A lysine on a β-strand, with a glutamate two positions to one side and an arginine two to the other, marked the binding site on this PilZ domain-containing protein from Acidobacteriota. The binder was a nanobody, numbered here sequentially rather than by an antibody scheme. All structures and effects on binding were computed, so they are informed estimates and not measurements.

Target: MPVKASWIDEESGKKVNVLGTTENIGESSALVNLEVLPPVGSEVKLRILEEEKTIIEVSTKVIRVERDPSKPLAALSVLVNLKKWKDVAMEAAQKWVTRHWQLNYEEEWVN

Starting nanobody: QVQLQESGGGLVQPGGSLRLSCAASGTGFIDDSLGWYRQAPGKERELVASITSDGDPSYAESVEGRFTISRDNVKNTLYLQMNSLKPEDTAMYYCRDQDEGSWGQGTQVTVSS

This is the structural model for those sequences.
Amino acid sequence: MPVKASWIDEESGKKVNVLGTTENIGESSALVNLEVLPPVGSEVKLRILEEEKTIIEVSTKVIRVERDPSKPLAALSVLVNLKKWKDVAMEAAQKWVTRHWQLNYEEEWVN
Amino acid sequence: QVQLQESGGGLVQPGGSLRLSCAASGTGFIDDSLGWYRQAPGKERELVASITSDGDPSYAESVEGRFTISRDNVKNTLYLQMNSLKPEDTAMYYCRDQDEGSWGQGTQVTVSS
């Protein structure tokens, strides 16, 4: 799923906004591919997007980063709104599975 | 830049209530996300509650149902209503502009039997 991540760069004091995608969503966490990685321990505002609209916004803490140039990843721990986050992650995963089943079924019917 | 000043802390008994205020001066307050954080002795500062510019609140699990964050964009003031206070709520409480990274000076809340 596409995401926007935002944080304050402590050296410049300026807001950084970065696009990315989810690699994995847990009940209180997310693993995200980001174009620029935030510092470990920083507070990152994460927005999950669906059809270019924010479906949830949460504050997170960066618990680790993986600096593979081909696939930079940040592991984020959700700090607030955990109940809504859990509901959104499960619903989004359910919609994703349902959409894949519908697309496969429709392809069989049409073709 | 936003300048922030907290008030409303004090000593209360368990089960009591306090209302914290954070007065903001400067520009940008209305457009920004705001948060209340706390730091107990020997612990890291933690996010307690946040509110978007549109007034959508979020809470840490430990305070859900007991604390209420709100904002008044006319008065440029952020509030935290704290009910059913527990000794573990004892901390220095800070407001923060989450979009600018600005912090207030803090106000002490002490919950003691």
């Amino acid at each position: 799923m596409p995401v926007k991540a935002s944080w304050i760069d402590e050296e410049s004091g300026k807001k950084v906004n970065v696009l990315g995608t989810t690699e994995n969503i847990g009940e209180s966490s997310a693993l995200v591919n980001l174009e620029v990685l935030p510092p470990v321990g920083s507070e990152v505002k994460l927005r999950i997007l669906e059809e270019e609209k924010t479906i949830i916004e949460v504050s997170t803490k960066v618990i680790r980063v993986e600096r593979d140039p081909s696939k930079p990843l940040a592991a984020l721990s959700v700090l607030v709104n955990l109940k809504k986050w859990k509901d959104v992650a499960m619903e989004a995963a359910q919609k994703w599975v349902t959409r894949h089943w519908q697309l496969n079924y429709e392809e069989e019917w049409v073709n | 830049q936003v300048q922030l000043q907290e008030s409303g802390g004090g000593l209360v008994q368990p089960g009591g209530s306090l209302r914290l205020s954070c007065a903001a001066s400067g520009t940008g307050f209305i457009d920004d996300s705001l948060g209340w954080y706390r730091q107990a002795p020997g612990k890291e500062r933690e996010l307690v509650a946040s509110i978007t510019s549109d007034g959508d609140p979020s809470y840490a699990e430990s305070v859900e149902g007991r604390f209420t964050i709100s904002r008044d964009n006319v008065k440029n003031t952020l509030y935290l209503q704290m009910n059913s206070l527990k000794p573990e709520d004892t901390a220095m409480y800070y407001c923060r502009d989450q979009d600018e990274g600005s912090w207030g000076q803090g106000t002490q809340v002490t919950v003691s039997s």

At the start, that lysine, K45, formed a hydrogen bond with binder S33. Target E43 met binder Y37 and R96, while target K15 and K61 formed salt bridges with binder D99 and E44, respectively. The target's L79–N81 loop lay against binder L47, S58 and Y59.

## Trial 1: S58N

Binder S58, in CDR2, rested against target V80 and N81 and hydrogen-bonded to the latter. In a word, the prediction for S58N was "worse." The variant could not be placed reliably, perhaps because the larger amide crowded the loop. The starting sequence remained the working design.

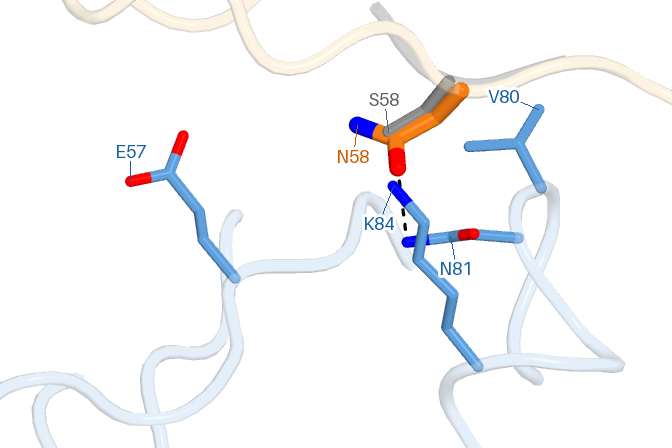
S58N near target V80 and N81, with the old side chain gray, the new one orange and target residues blue. These views use one predicted model apiece and draw its polar contacts as dashes; the discussion ignores those that don't recur across predictions.

## Trial 2: Q98R

Binder Q98, in CDR3, only brushed target I8, E43, K45 and S59. With Q98R installed, the nanobody was predicted to be an inferior binder, and the substitution was dropped. Its placement was uncertain; a positive charge near K45 may have been unwelcome.

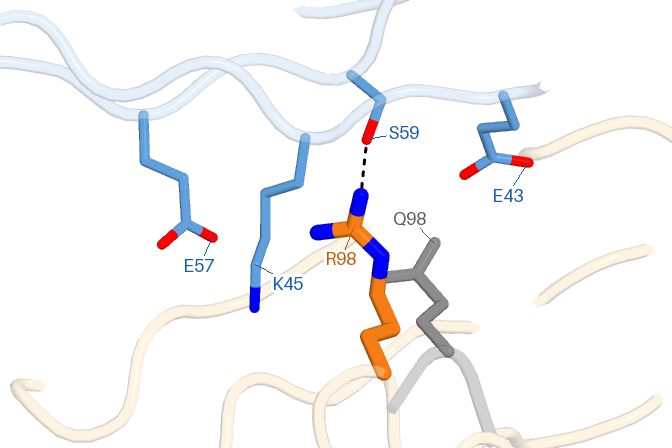
Q98R with target E43, K45, E57 and S59.

## Trial 3: G101A

Binder G101, also in CDR3, grazed target I8. By the calculation, G101A appeared to compromise binding, so glycine stayed. No dependable arrangement emerged to explain the cost of one methyl group.

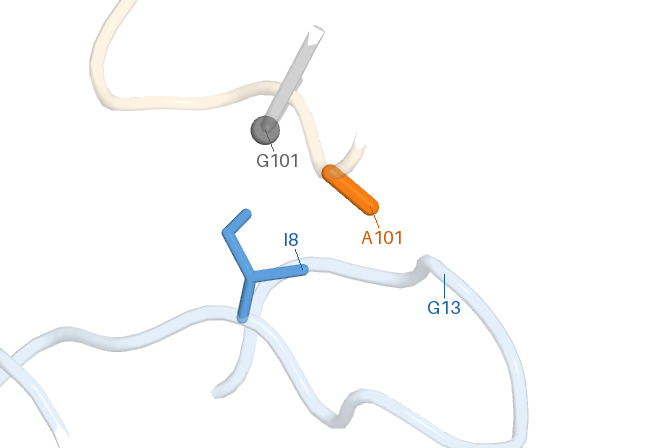
G101A with target I8 and G13.

## Trial 4: T52N

Binder T52, in CDR2, lay at the fringe of target E57. As for T52N, the nanobody ended up binding far better in the prediction and became the working design. Asparagine still only skimmed E57, although binder D99 now also rested against target K15. These small changes did not explain so large a gain.

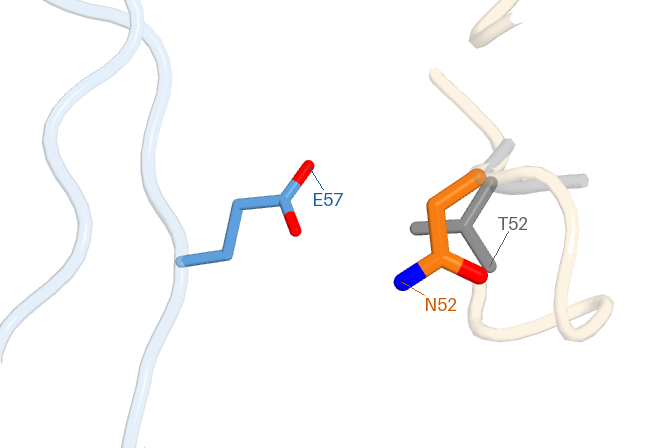
T52N with target E57.

## Trial 5: I30K

Binder I30, in CDR1, had no lasting contact with the target. For the I30K variant, the predicted strength of binding grew, and lysine was carried forward. It made no lasting contact either, and a salt bridge between binder E61 and target K86 disappeared, so the contacts left the improvement unexplained.

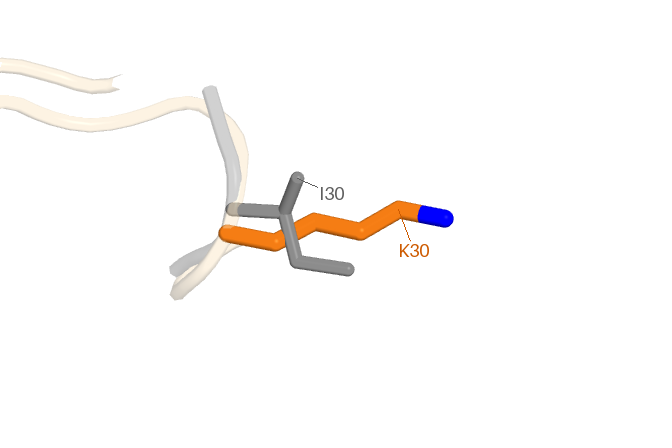
I30K, with no target residue close enough to be drawn.

## Trial 6: S58T

In the working design, binder S58 still nestled against target V80 and N81. The computed verdict on S58T was "far worse," and serine stayed. No reliable complex was obtained. Since threonine retains the hydroxyl and adds only a methyl group, the result suggested a shortage of room.

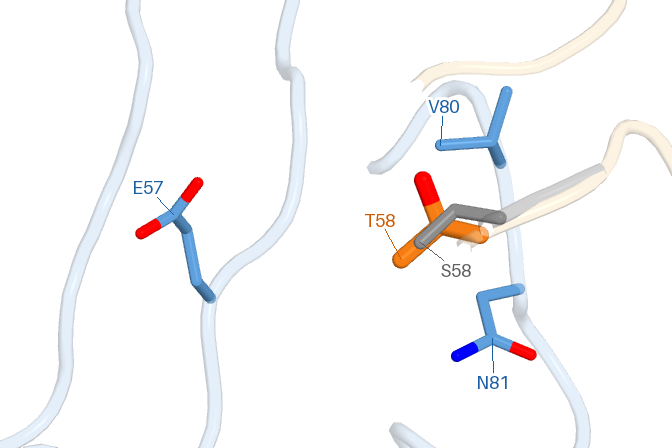
S58T with target E57, V80 and N81.

## Trial 7: S50F

Binder S50, in CDR2, made glancing contact with target S59 and V80. With S50F installed, the nanobody was predicted to be a roughly equivalent binder. The ring lay across target K45, E57, V58, S59 and V80, and hydrogen bonds appeared from binder N52 to target E57 and binder Q98 to target E43. The cost of covering charged groups may have offset the added contact. Phenylalanine was not adopted.

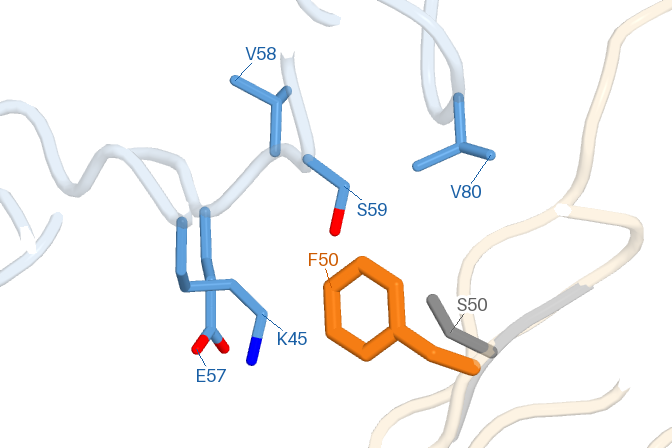
S50F with target K45, E57, V58, S59 and V80.

## Trial 8: S58E and D99E

Binder S58 adjoined target V80 and N81, and binder D99 formed a salt bridge with target K15. In the model, S58E with D99E appeared to compromise binding severely, and both were discarded. The complex was left undefined. Crowding at 58 or an overlong acid at 99 could have been responsible, but the two could not be separated.

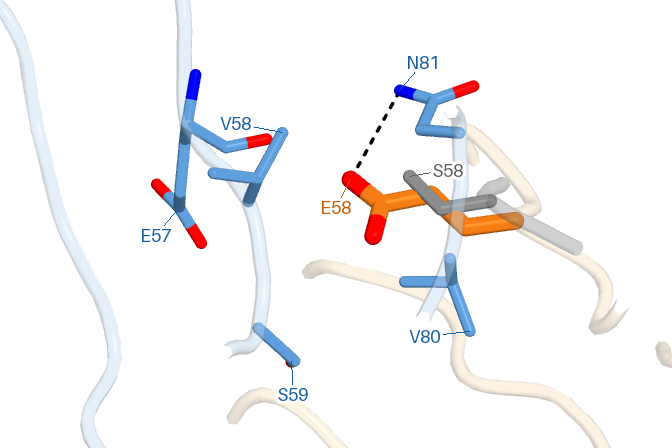
S58E with target E57, V58, S59, V80 and N81.

## Trial 9: Q98L and E100T

Binder Q98 by now hydrogen-bonded to target K45, while binder E100 brushed target I8 and G13. As for Q98L with E100T, predicted binding ended up far worse, and neither was kept. No trustworthy placement was found. Leucine could not preserve glutamine's side-chain hydrogen bonding, a plausible cost, though the lost charge at 100 may also have mattered.

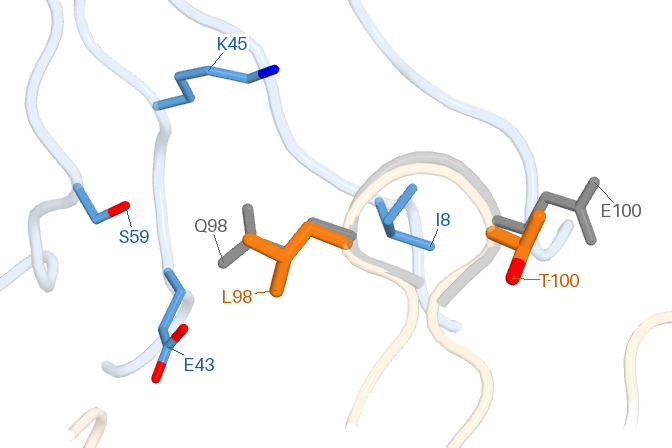
Q98L and E100T with target I8, E43, K45 and S59.

## Trial 10: S33A and D99S

Binder S33 hydrogen-bonded to target K45, and binder D99 paired with target K15. For the variant with S33A and D99S, predicted binding strength shrank sharply, leaving the working design unchanged. Its position on the target was uncertain. Removing a hydroxyl and a carboxylate probably deprived both lysines of a partner, although neither substitution was tested alone.

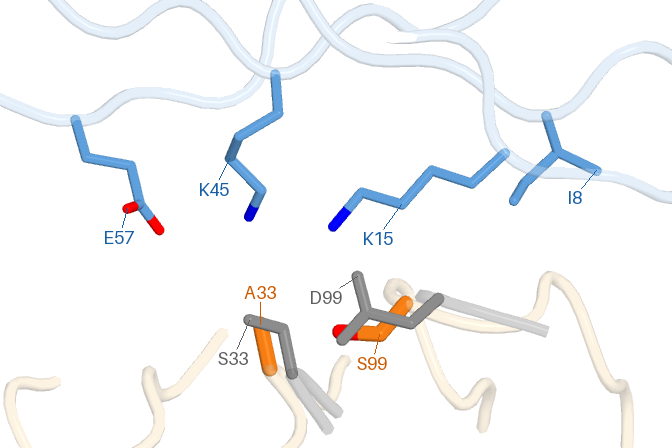
S33A and D99S with target I8, K15, K45 and E57.

## Trial 11: Y59R

Binder Y59, in CDR2, shared a backbone-to-backbone hydrogen bond with target N81. Summed up in a word, Y59R was predicted to be worse, and tyrosine stayed. Arginine kept that bond, so the contacts did not account for the decline. The aromatic ring may have helped support the binder's own structure.

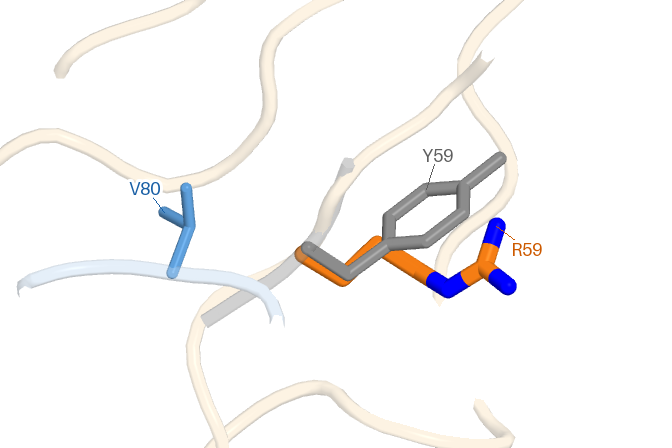
Y59R with target V80.

## Trial 12: N52Y and Q98R

Binder N52 skimmed target E57, and binder Q98 hydrogen-bonded to target K45. With N52Y and Q98R installed, the nanobody was expected to be a far inferior binder, and the pair was set aside. No arrangement could be trusted. Arginine had already fared poorly in the starting design, so the loss could not be pinned on tyrosine.

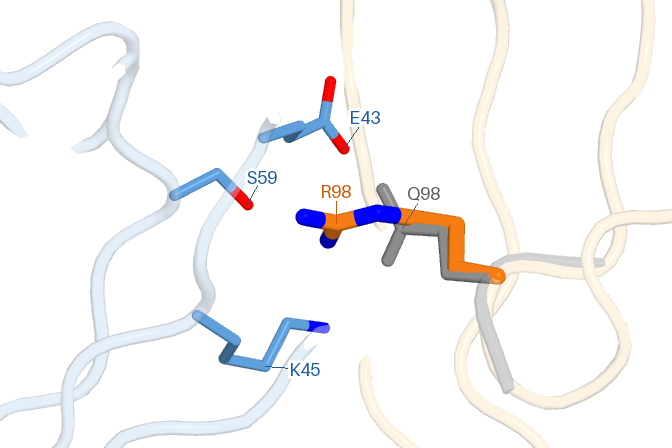
Q98R with target E43, K45 and S59, with the variant laid onto the earlier design's pose.

## Trial 13: Q98R

Here only binder Q98, the hydrogen-bond partner of target K45, was replaced. By the prediction, Q98R appeared to weaken binding greatly, and glutamine was retained. Arginine formed a salt bridge with target E43 and a hydrogen bond with target S59, but K45 lost its bonds to both binder 98 and binder S33. The new pairings apparently could not repay that loss.

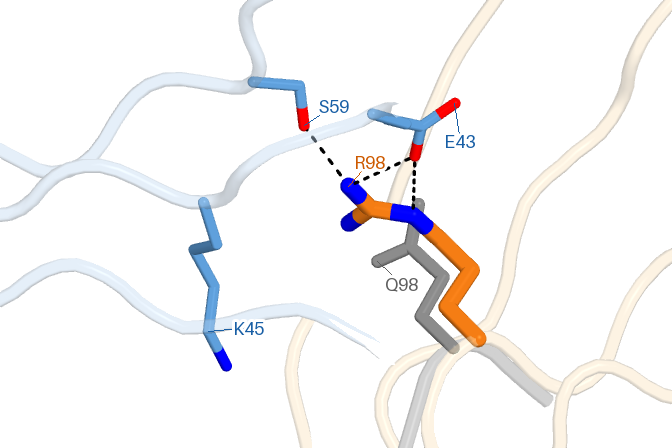
Q98R with target E43, K45 and S59.

## Trial 14: S33D and G101D

Binder S33 hydrogen-bonded to target K45, and binder G101 grazed target I8. As for S33D with G101D, the nanobody was predicted to bind better and became the working design. Binder D33 formed salt bridges with target K45 and R47, despite the like charge of nearby target E57. Binder D101 settled against I8, and binder N52 gained a hydrogen bond to E57. An acid between two bases offered an attractive explanation, but neither substitution could claim the credit alone.

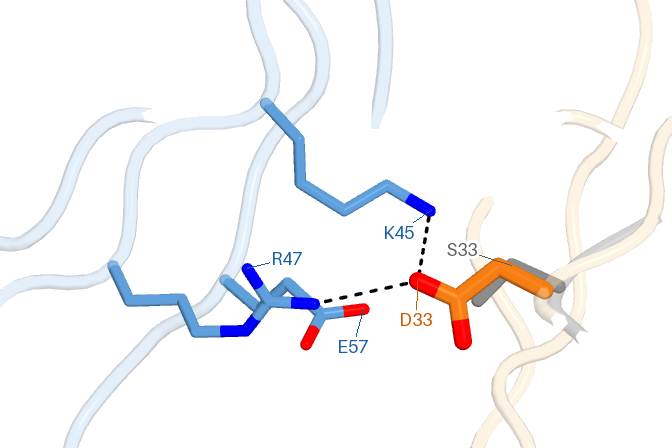
S33D with target K45, R47 and E57.

## Trial 15: G28T

Binder G28, in CDR1, made no persistent contact with the target. For the G28T variant, predicted binding strength held about level. Threonine likewise stayed clear of the target, consistent with a peripheral position, and was not carried forward.

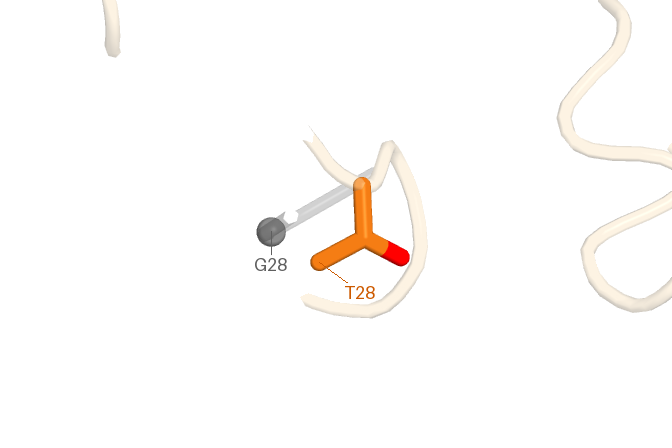
G28T, with no target residue close enough to be drawn.

## Trial 16: S58V

Binder S58 again lay against target V80 and N81. For S58V, the prediction came down to "far worse," and serine remained. Valine contacted target E57 and N81 instead. Binder D33 moved away from E57 and gained a salt bridge to target K15, with which binder D99 added a backbone hydrogen bond. However, the hydrogen bonds from binder N52 to E57 and binder Y59 to N81 were lost. The larger side chain seemed to have shifted the interface, consistent with crowding in the other variants at 58.

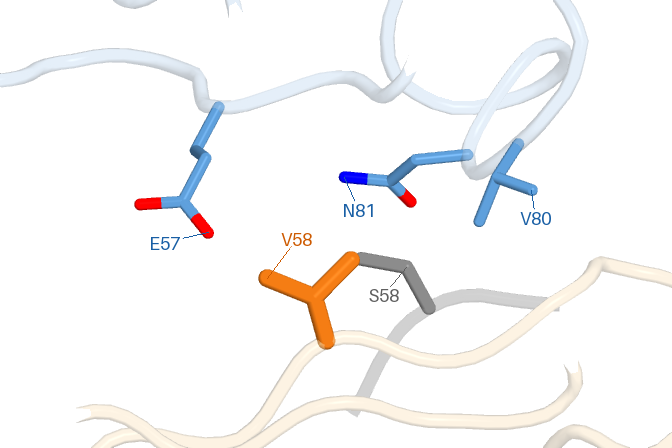
S58V with target E57, V80 and N81.

## What the predictions favored

The best design overall came from trial 14 and carried I30K, S33D, T52N and G101D. It was predicted to bind far better than the starting nanobody, with a confidently modelled interface.

Final nanobody: QVQLQESGGGLVQPGGSLRLSCAASGTGFKDDDLGWYRQAPGKERELVASINSDGDPSYAESVEGRFTISRDNVKNTLYLQMNSLKPEDTAMYYCRDQDEDSWGQGTQVTVSS

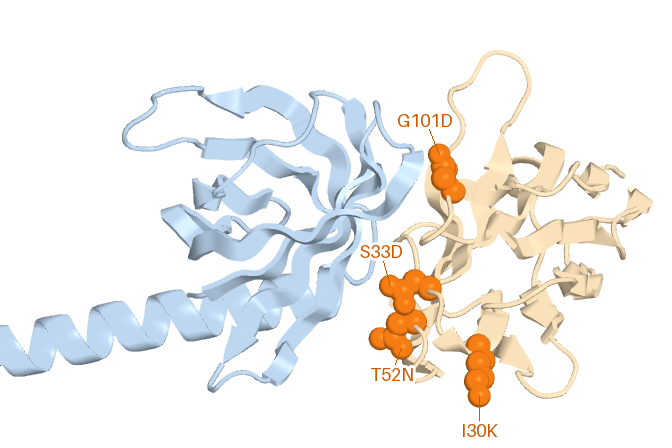
The final complex, with the target pale blue, the binder pale orange and side chains that differ from the start as orange spheres.

The predictions favored matching the charges along the target's strands. Target K45 was best served by an acid at binder 33, which also reached target R47, and a neutral amide at binder 98. Binder D99 and E44 supplied acids for target K15 and K61, while binder R96 and Y37 met target E43. Asparagine suited binder 52, opposite target E57. Aspartate at binder 101, beside target I8, was favored only in company with D33, and lysine at binder 30 helped without an evident contact.

At the target's V80–N81 loop, the favored arrangement combined hydrophobic contact from binder L47, a small serine at 58 and a backbone hydrogen bond from 59, where tyrosine outperformed arginine. The predictions argued against enlarging binder 58, placing arginine at 98, or stripping the target's lysines of their polar partners.